The target is an MPT63-like domain-containing protein from Nocardiaceae. Its site combines an N-terminal stretch, rich first in arginine and then in hydrophobic residues, with a largely nonpolar surface of strands and loops.

Target sequence: MIITPSRRLARYAVLPVTALAVAGVAHATAGAADAGTLPTDGPTIAMTITNATDAPMVLQDSSNPYGQWMSAPRGFLAPHSTEIVTAYNNDPNGVGVDVTYALPGGAQAVFAANNYRGASSLDGTRITGVAGAYGINPTLDTGFPNLNAGYVLVGHP

Starting minibinder, 92 residues: LDLGKYEEAVVVMRDDLEEIERIADEVDEAIEEVEEEEGLDDDTPAIILIDPEWYALIIGFSSDAIRERLRELLSEYDNVHSYKPEPAVLIR

This is the structural model for those sequences.
Amino acid sequence: MIITPSRRLARYAVLPVTALAVAGVAHATAGAADAGTLPTDGPTIAMTITNATDAPMVLQDSSNPYGQWMSAPRGFLAPHSTEIVTAYNNDPNGVGVDVTYALPGGAQAVFAANNYRGASSLDGTRITGVAGAYGINPTLDTGFPNLNAGYVLVGHP
Amino acid sequence: LDLGKYEEAVVVMRDDLEEIERIADEVDEAIEEVEEEEGLDDDTPAIILIDPEWYALIIGFSSDAIRERLRELLSEYDNVHSYKPEPAVLIR
């Protein structure tokens, strides 16, 4: 065994991010109903985002120009983990958001939700950057005024 | 990712493990310099994690001095991100 001599063992850990996720985070969906109470006076968005890959997801950007986050996107979504992102707007016209995660290999995952009367959609949801390694499977469960959506990030073979 | 006592994190993602290891060594050296310069009382002011599958480097820390040094050191790289570690979520 050839060992590179300059490293400090007390500071370094070399392990798959999947192993960290198993040790630190079980499945996150179990506590979603209590994680953020949604206001009842205006439109809301609940986005259940699942990382079904072995890759890390690192928050690059988020946009909520018309409303407020109740449960903001996590900065790091570990492999095989789930989060629920929630937003609302006091204005009855609606609320639209997107969340962008950086992925290994130069790709980004964009999760979008548009909650407007008669026009609820997940349009804008996509993979950007270097193509071919990832995909998103979106599901719109309920629409205006309390939009509920699911998104599963998957790896391509 | 819960990083325990560390309040901030920087993630670097590259395409090559050798590059990640080199960056990790540079980071380790820079943190030692900050420890000496600032007289940090904490024996473990940072944690450095390497994921060899995804060529990812995760650096956890709490010091403003370390934050500024890492910003300077890593300014030449793409795919560098900062986040605030979140508590682990456990199913009960």
């Amino acid at each position: 065994m050839i060992i590179t001599p300059s490293r400090r063992l007390a500071r370094y850990a070399v392990l798959p991010v999947t192993a960290l996720a198993v040790a630190g985070v079980a499945h996150a969906t179990a506590g979603a109903a209590d994680a953020g109470t949604l206001p009842t006076d205006g439109p809301t968005i609940a986005m259940t985002i699942t990382n079904a890959t072995d890759a890390p997801m690192v928050l690059q950007d988020s946009s909520n120009p018309y409303g407020q986050w109740m449960s903001a996107p996590r900065g790091f979504l570990a492999p095989h983990s789930t989060e629920i992102v929630t937003a609302y707007n006091n204005d009855p016209n609606g609320v639209g958001v997107d969340v962008t995660y950086a992925l290994p290999g130069g790709a980004q995952a964009v999760f979008a939700a548009n909650n407007y009367r008669g026009a609820s959609s997940l349009d804008g949801t996509r993979i950007t950057g270097v193509a071919g390694a990832y995909g998103i499977n979106p599901t719109l469960d309920t629409g205006f005024p309390n939009l509920n959506a699911g998104y599963v990030l998957v790896g391509h073979p | 990712l819960d990083l325990g006592k560390y309040e901030e994190a920087v993630v670097v993602m590259r395409d090559d493990l050798e590059e990640i290891e080199r960056i990790a060594d540079e980071v380790d050296e820079a943190i030692e310099e900050v420890e000496e310069e600032e007289g940090l009382d904490d024996d473990t002011p940072a944690i450095i994690l390497i994921d060899p599958e995804w060529y990812a480097l995760i650096i956890g820390f709490s010091s403003d001095a370390i934050r500024e040094r890492l910003r300077e050191l890593l300014s030449e790289y793409d795919n560098v991100h900062s986040y605030k570690p979140e508590p682990a979520v456990l199913i009960r």

At the start, the binder's second strand pairs with the backbone of target Arg11 to Leu15, while its first helix presents acidic side chains to the nearby arginines. Binder Met13, Trp54, His81 and Tyr83 cover the surface around target Pro56, Val58, Phe76 and Pro104. All structures and binding effects described here are predicted by computation rather than measured in a laboratory. Each candidate is made from the best design so far, the baseline, and compared with it.

The first candidate, Met13Val/Trp54Tyr/Glu86Met, is expected to reduce affinity. In the baseline, Met13 lies against target Val58 and Ala102 to Pro104, Trp54 covers target Asp54 to Pro56 and Pro104, and Glu86 meets target Arg74. The variant cannot be placed reliably. Smaller side chains and a lost charge may both matter, but their effects cannot be separated.

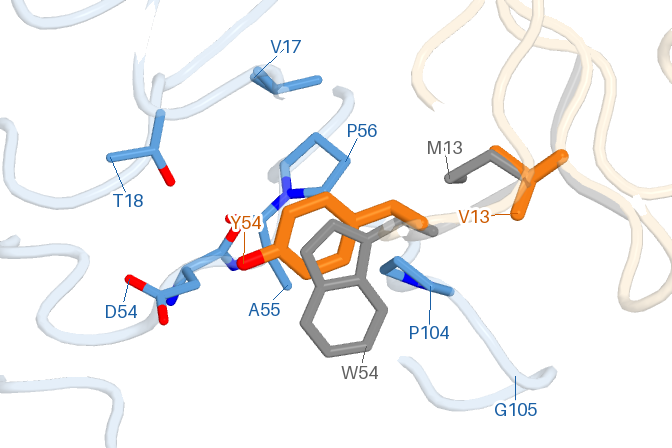
Trp54Tyr and Met13Val on the baseline pose near target Asp54, Pro56 and Pro104, with old side chains gray, new ones orange and target residues blue. Dashes in these pictures mark polar contacts in a single prediction; some don't hold up in repeat predictions, and the text doesn't count them.

With Asp25Glu/Leu49Pro, the modelled interaction gets much weaker, and no dependable pose emerges. Baseline Asp25 forms a salt bridge with target Arg7 and hydrogen bonds to Tyr12, while Leu49 rests on target Ala13. Proline lacks a backbone NH and fits strands poorly, so it may distort the pairing strand.

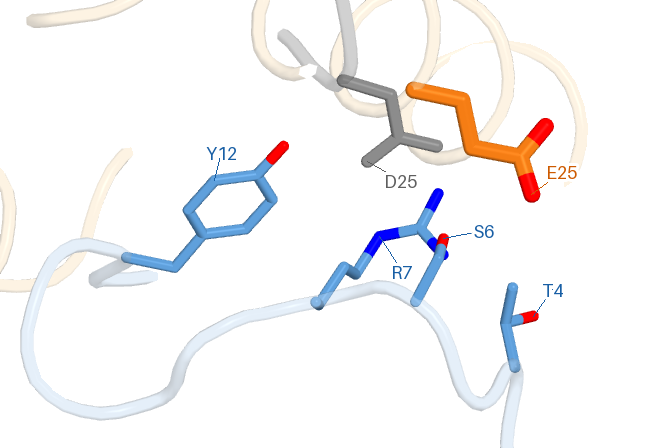
Asp25Glu overlaid on the baseline pose beside target Arg7 and Tyr12.

Asp15Leu alone is expected to give a weaker binder. The original loop aspartate only grazes target Gly105, and the variant's placement is uncertain, so the contacts do not explain the loss.

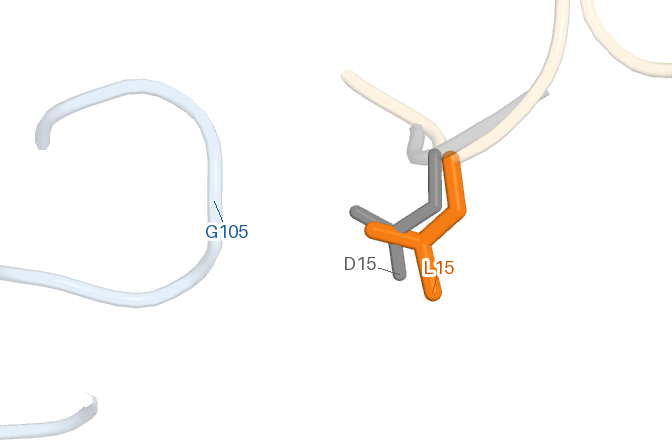
Asp15Leu overlaid on the baseline pose near target Gly105.

Met13Ile/Asp15Gln/Asp25Glu is expected to reduce affinity, again without a reliable pose. Branched isoleucine may fit the target's Val58 and Leu103 patch less well than flexible methionine, and the longer glutamate may misalign the bonds to target Tyr12. The change at binder position 15 could also contribute.

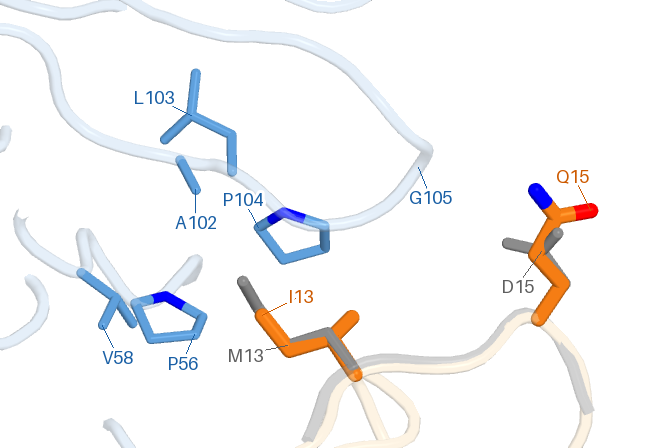
Met13Ile and Asp15Gln on the baseline pose near target Val58, Leu103, Pro104 and Gly105.

For Met13Ile/Glu32Asp, the modelled interaction gets weaker and its geometry is unresolved. Glu32, in the binder's first helix, only brushes target Arg11. Replacing the well-packed Met13 in the first strand therefore seems the likelier cause, although it is not isolated.

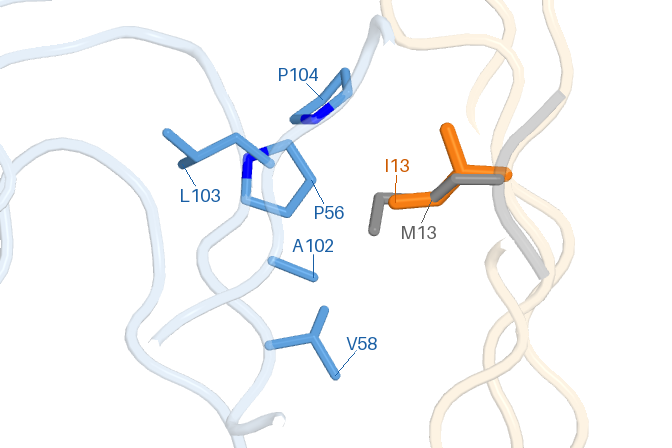
Met13Ile on the baseline pose, facing target Val58, Ala102, Leu103 and Pro104.

Leu49Glu/Asp51Ser/His81Tyr leaves predicted affinity about the same. The binder adopts a different pose, in which position 49 trades target Ala13 for packing and a hydrogen bond at Val17. Ser51 loses the hold that aspartate has on target Pro16 and Val17. Position 81, in the fourth strand, leaves target Val58, Gln60 and Ala102 for Ala55, Pro56, Pro104 and the Asp54 backbone. Gains and losses appear to cancel, and the baseline stays.

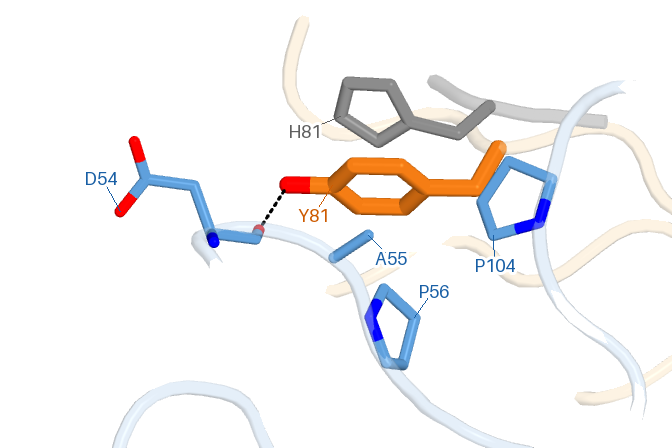
His81Tyr near target Asp54, Ala55, Pro56 and Pro104, with the baseline binder laid onto the new pose.

Leu1Phe is expected to bind about as well as the baseline and is not kept. The binder's first residue still meets target Leu20 but exchanges Phe76 for Leu15, apparently an even trade of hydrophobic partners.

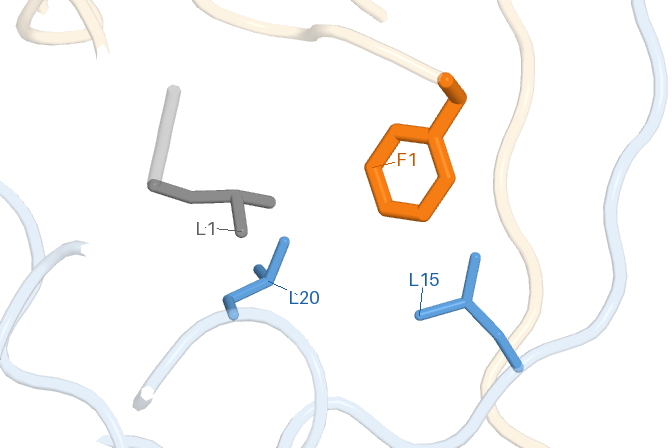
Leu1Phe beside target Leu15 and Leu20 in the new pose.

Glu32Asp/Ile48Val/Ile58Leu is expected to reduce affinity sharply. Baseline Ile48, in the pairing strand, makes backbone hydrogen bonds with target Arg11 and Ala13 and nestles against Arg11 and Tyr12. Binder Glu32 and Ile58 hardly reach the target. Shortening Ile48 may loosen this central packing, but with no trustworthy pose, an effect of the other mutations on the fold remains possible.

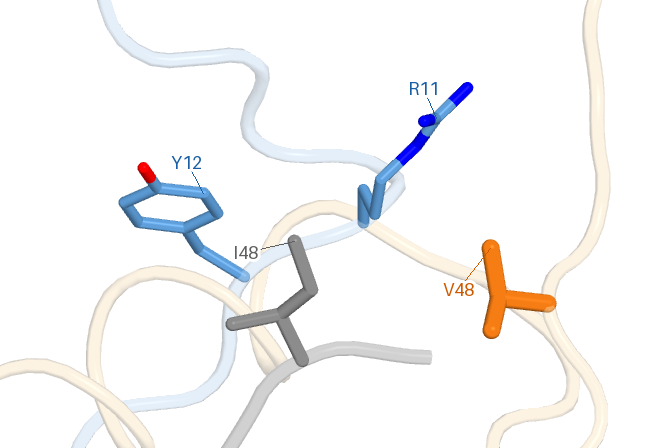
Ile48Val overlaid on the baseline pose against target Arg11 and Tyr12.

Met13Ala/Tyr83Phe/Glu86Pro is expected to be a far weaker binder, and it finds no convincing placement. Alanine removes most of the side chain covering the target's Val58 patch. Phenylalanine drops the hydroxyl from a ring lying on target Gly75 and Phe76, and proline removes the acid beside target Arg74. Any of these could contribute.

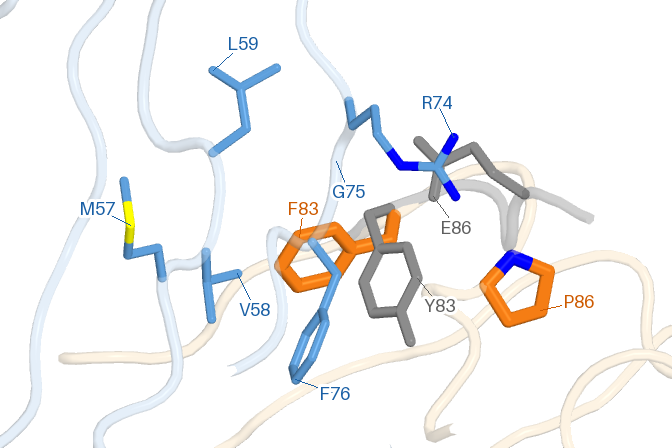
Tyr83Phe and Glu86Pro on the baseline pose near target Arg74, Gly75 and Phe76.

Ala88Gly/Arg92Ile is expected to enhance affinity and becomes the baseline. In the binder's C-terminal loop, Arg92 has no stable partner, whereas Ile92 settles on target Ala19. Position 88 stays marginal, skimming target Ala23 instead of Val25. The pose shifts, separating binder Leu1 from target Leu20 and binder Met13 from target Val58. A nonpolar end plausibly suits this hydrophobic target helix, and glycine may help the tail bend toward it.

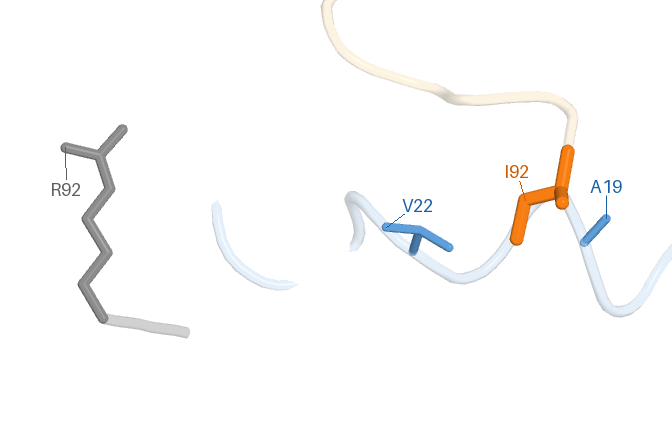
Arg92Ile beside target Ala19 and Val22 in the new pose.

With Ile47Val/Glu53Lys/Ile91Asn, the modelled interaction gets stronger, and all three mutations carry forward. Loop residue Glu53 sits near the like charge of target Asp54, and lysine turns that repulsion into a salt bridge. Position 47 remains at the fringe of target Arg11, while Asn91 gives up the contact of Ile91 with target Leu15. The charge reversal is the most evident explanation, though it is not tested alone.

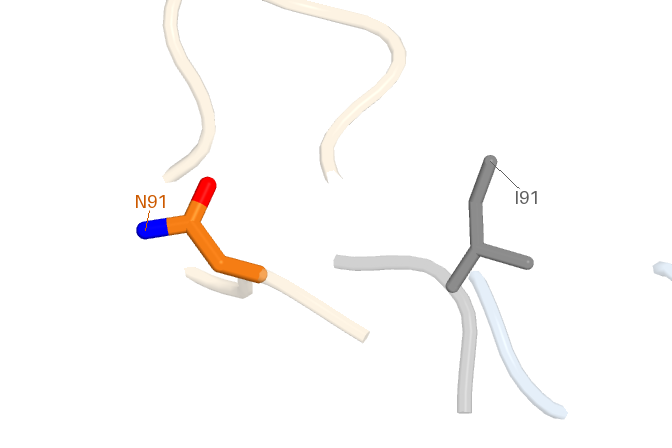
Ile91Asn in the new pose, with no target residue close enough to be drawn.

Ile31Gln/Ile50Trp makes the modelled interaction much weaker. Baseline Ile31 leans on target Arg11, while Ile50 touches target Tyr12 and pairs with the backbone of Ala13 and Leu15. Both replacements make only glancing contact. As the pose shifts, binder Ile58 gains target Phe76, but hydrogen bonds from binder Asp25 to target Tyr12 and from binder Ile48 to target Arg11 disappear. Tryptophan may be too bulky for the paired strands, and glutamine may weaken the neighboring packing.

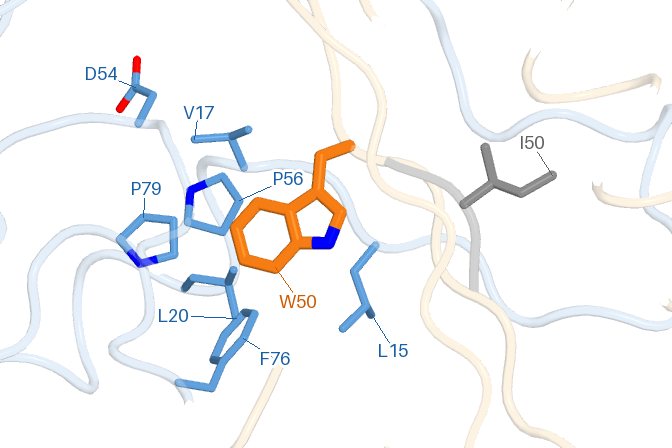
Ile50Trp in the new pose, with target Leu15, Val17 and Leu20 among the surrounding residues.

Ala24Leu is expected to reduce affinity. This first-helix position still touches target Tyr12, but its backbone hydrogen bond to that residue is lost, as are those from binder Asp25. Binder Ile31 also leaves target Arg11, while binder Leu90 reaches target Phe76 in the shifted pose. The larger side chain probably keeps the tyrosine from seating closely against the helix.

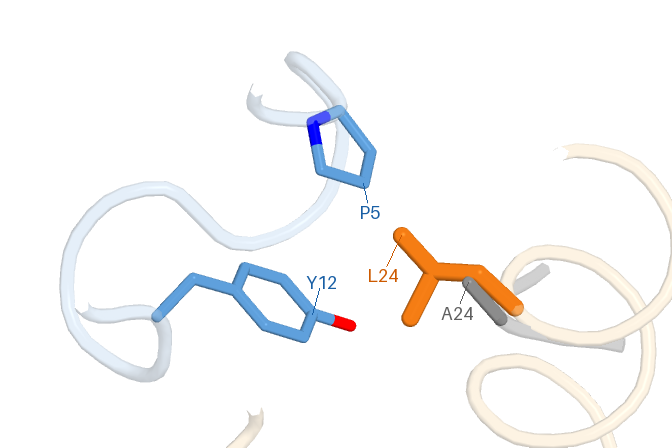
Ala24Leu beside target Pro5 and Tyr12.

Ala56Met is expected to be a stronger binder and becomes the baseline. Alanine in the binder's third strand makes no lasting contact, whereas methionine reaches target Pro56. The added nonpolar packing seems to outweigh losing both the salt bridge from binder Lys53 to target Asp54 and a hydrogen bond from binder Asn79 to the target's Leu103 backbone.

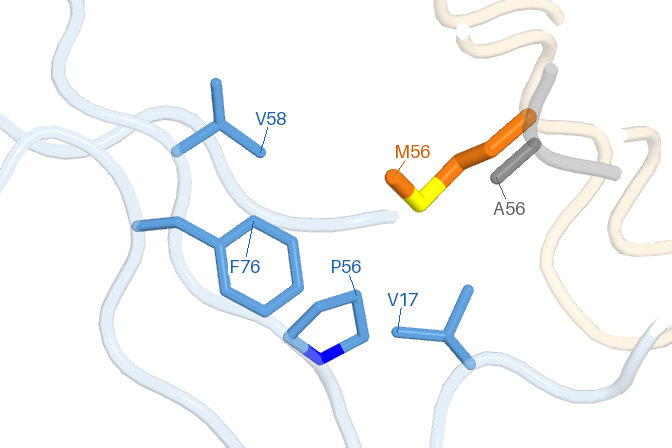
Ala56Met among target Val17, Pro56, Val58 and Phe76.

Asp28Glu leaves the modelled interaction essentially unchanged and is not adopted. In the first helix, Asp28 forms a salt bridge with target Arg11 and touches Tyr12, whereas Glu28 only rests against Arg11. Binder Asp25 loses its backbone hydrogen bond to target Tyr12, and binder Ile31 loses target Arg11. The contacts do not explain why these losses cost so little.

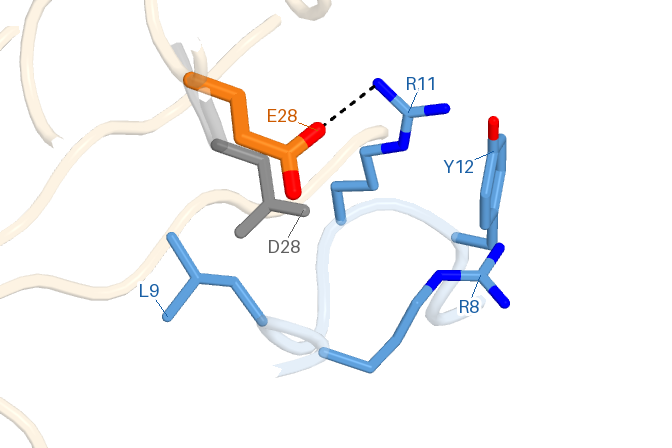
Asp28Glu near target Arg8, Arg11 and Tyr12.

The best design overall carries Ile47Val/Glu53Lys/Ala56Met/Ala88Gly/Ile91Asn/Arg92Ile. It is expected to be a far stronger binder than the start, and its interface is predicted with confidence.

Final sequence: LDLGKYEEAVVVMRDDLEEIERIADEVDEAIEEVEEEEGLDDDTPAVILIDPKWYMLIIGFSSDAIRERLRELLSEYDNVHSYKPEPGVLNI

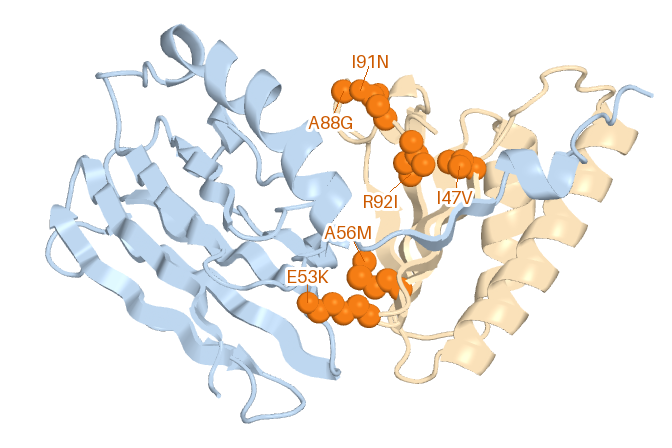
The final complex, with the target pale blue, the binder pale orange and side chains that differ from the start shown as orange spheres.

Against this target, the predictions favor a binder strand that pairs with target Arg11, Ala13 and Leu15, with isoleucines at binder positions 48 and 50 against target Tyr12. Beside it, a small residue at binder position 24 appears to leave room for that tyrosine to hydrogen bond to the helix. In the final model, binder Asp25 pairs with target Arg8, and binder Asp28 and Glu35 with target Arg11, although position 28 tolerates glutamate.

On the adjoining surface, the favored design has methionines at positions 13 and 56 and aromatic rings at 54, 81 and 83, covering the region around target Pro56, Val58, Phe76 and Pro104. It also sets Glu86 against target Arg74, avoids an acid at position 53 near target Asp54, and ends in a nonpolar Ile92, which finally rests on target Leu15. Several of these preferences come only from grouped mutations. With the same caution, the predictions argue against proline or great bulk in the pairing strand and against shorter side chains at binder positions 13 and 48, while single mutations disfavor leucine at 15 and 24.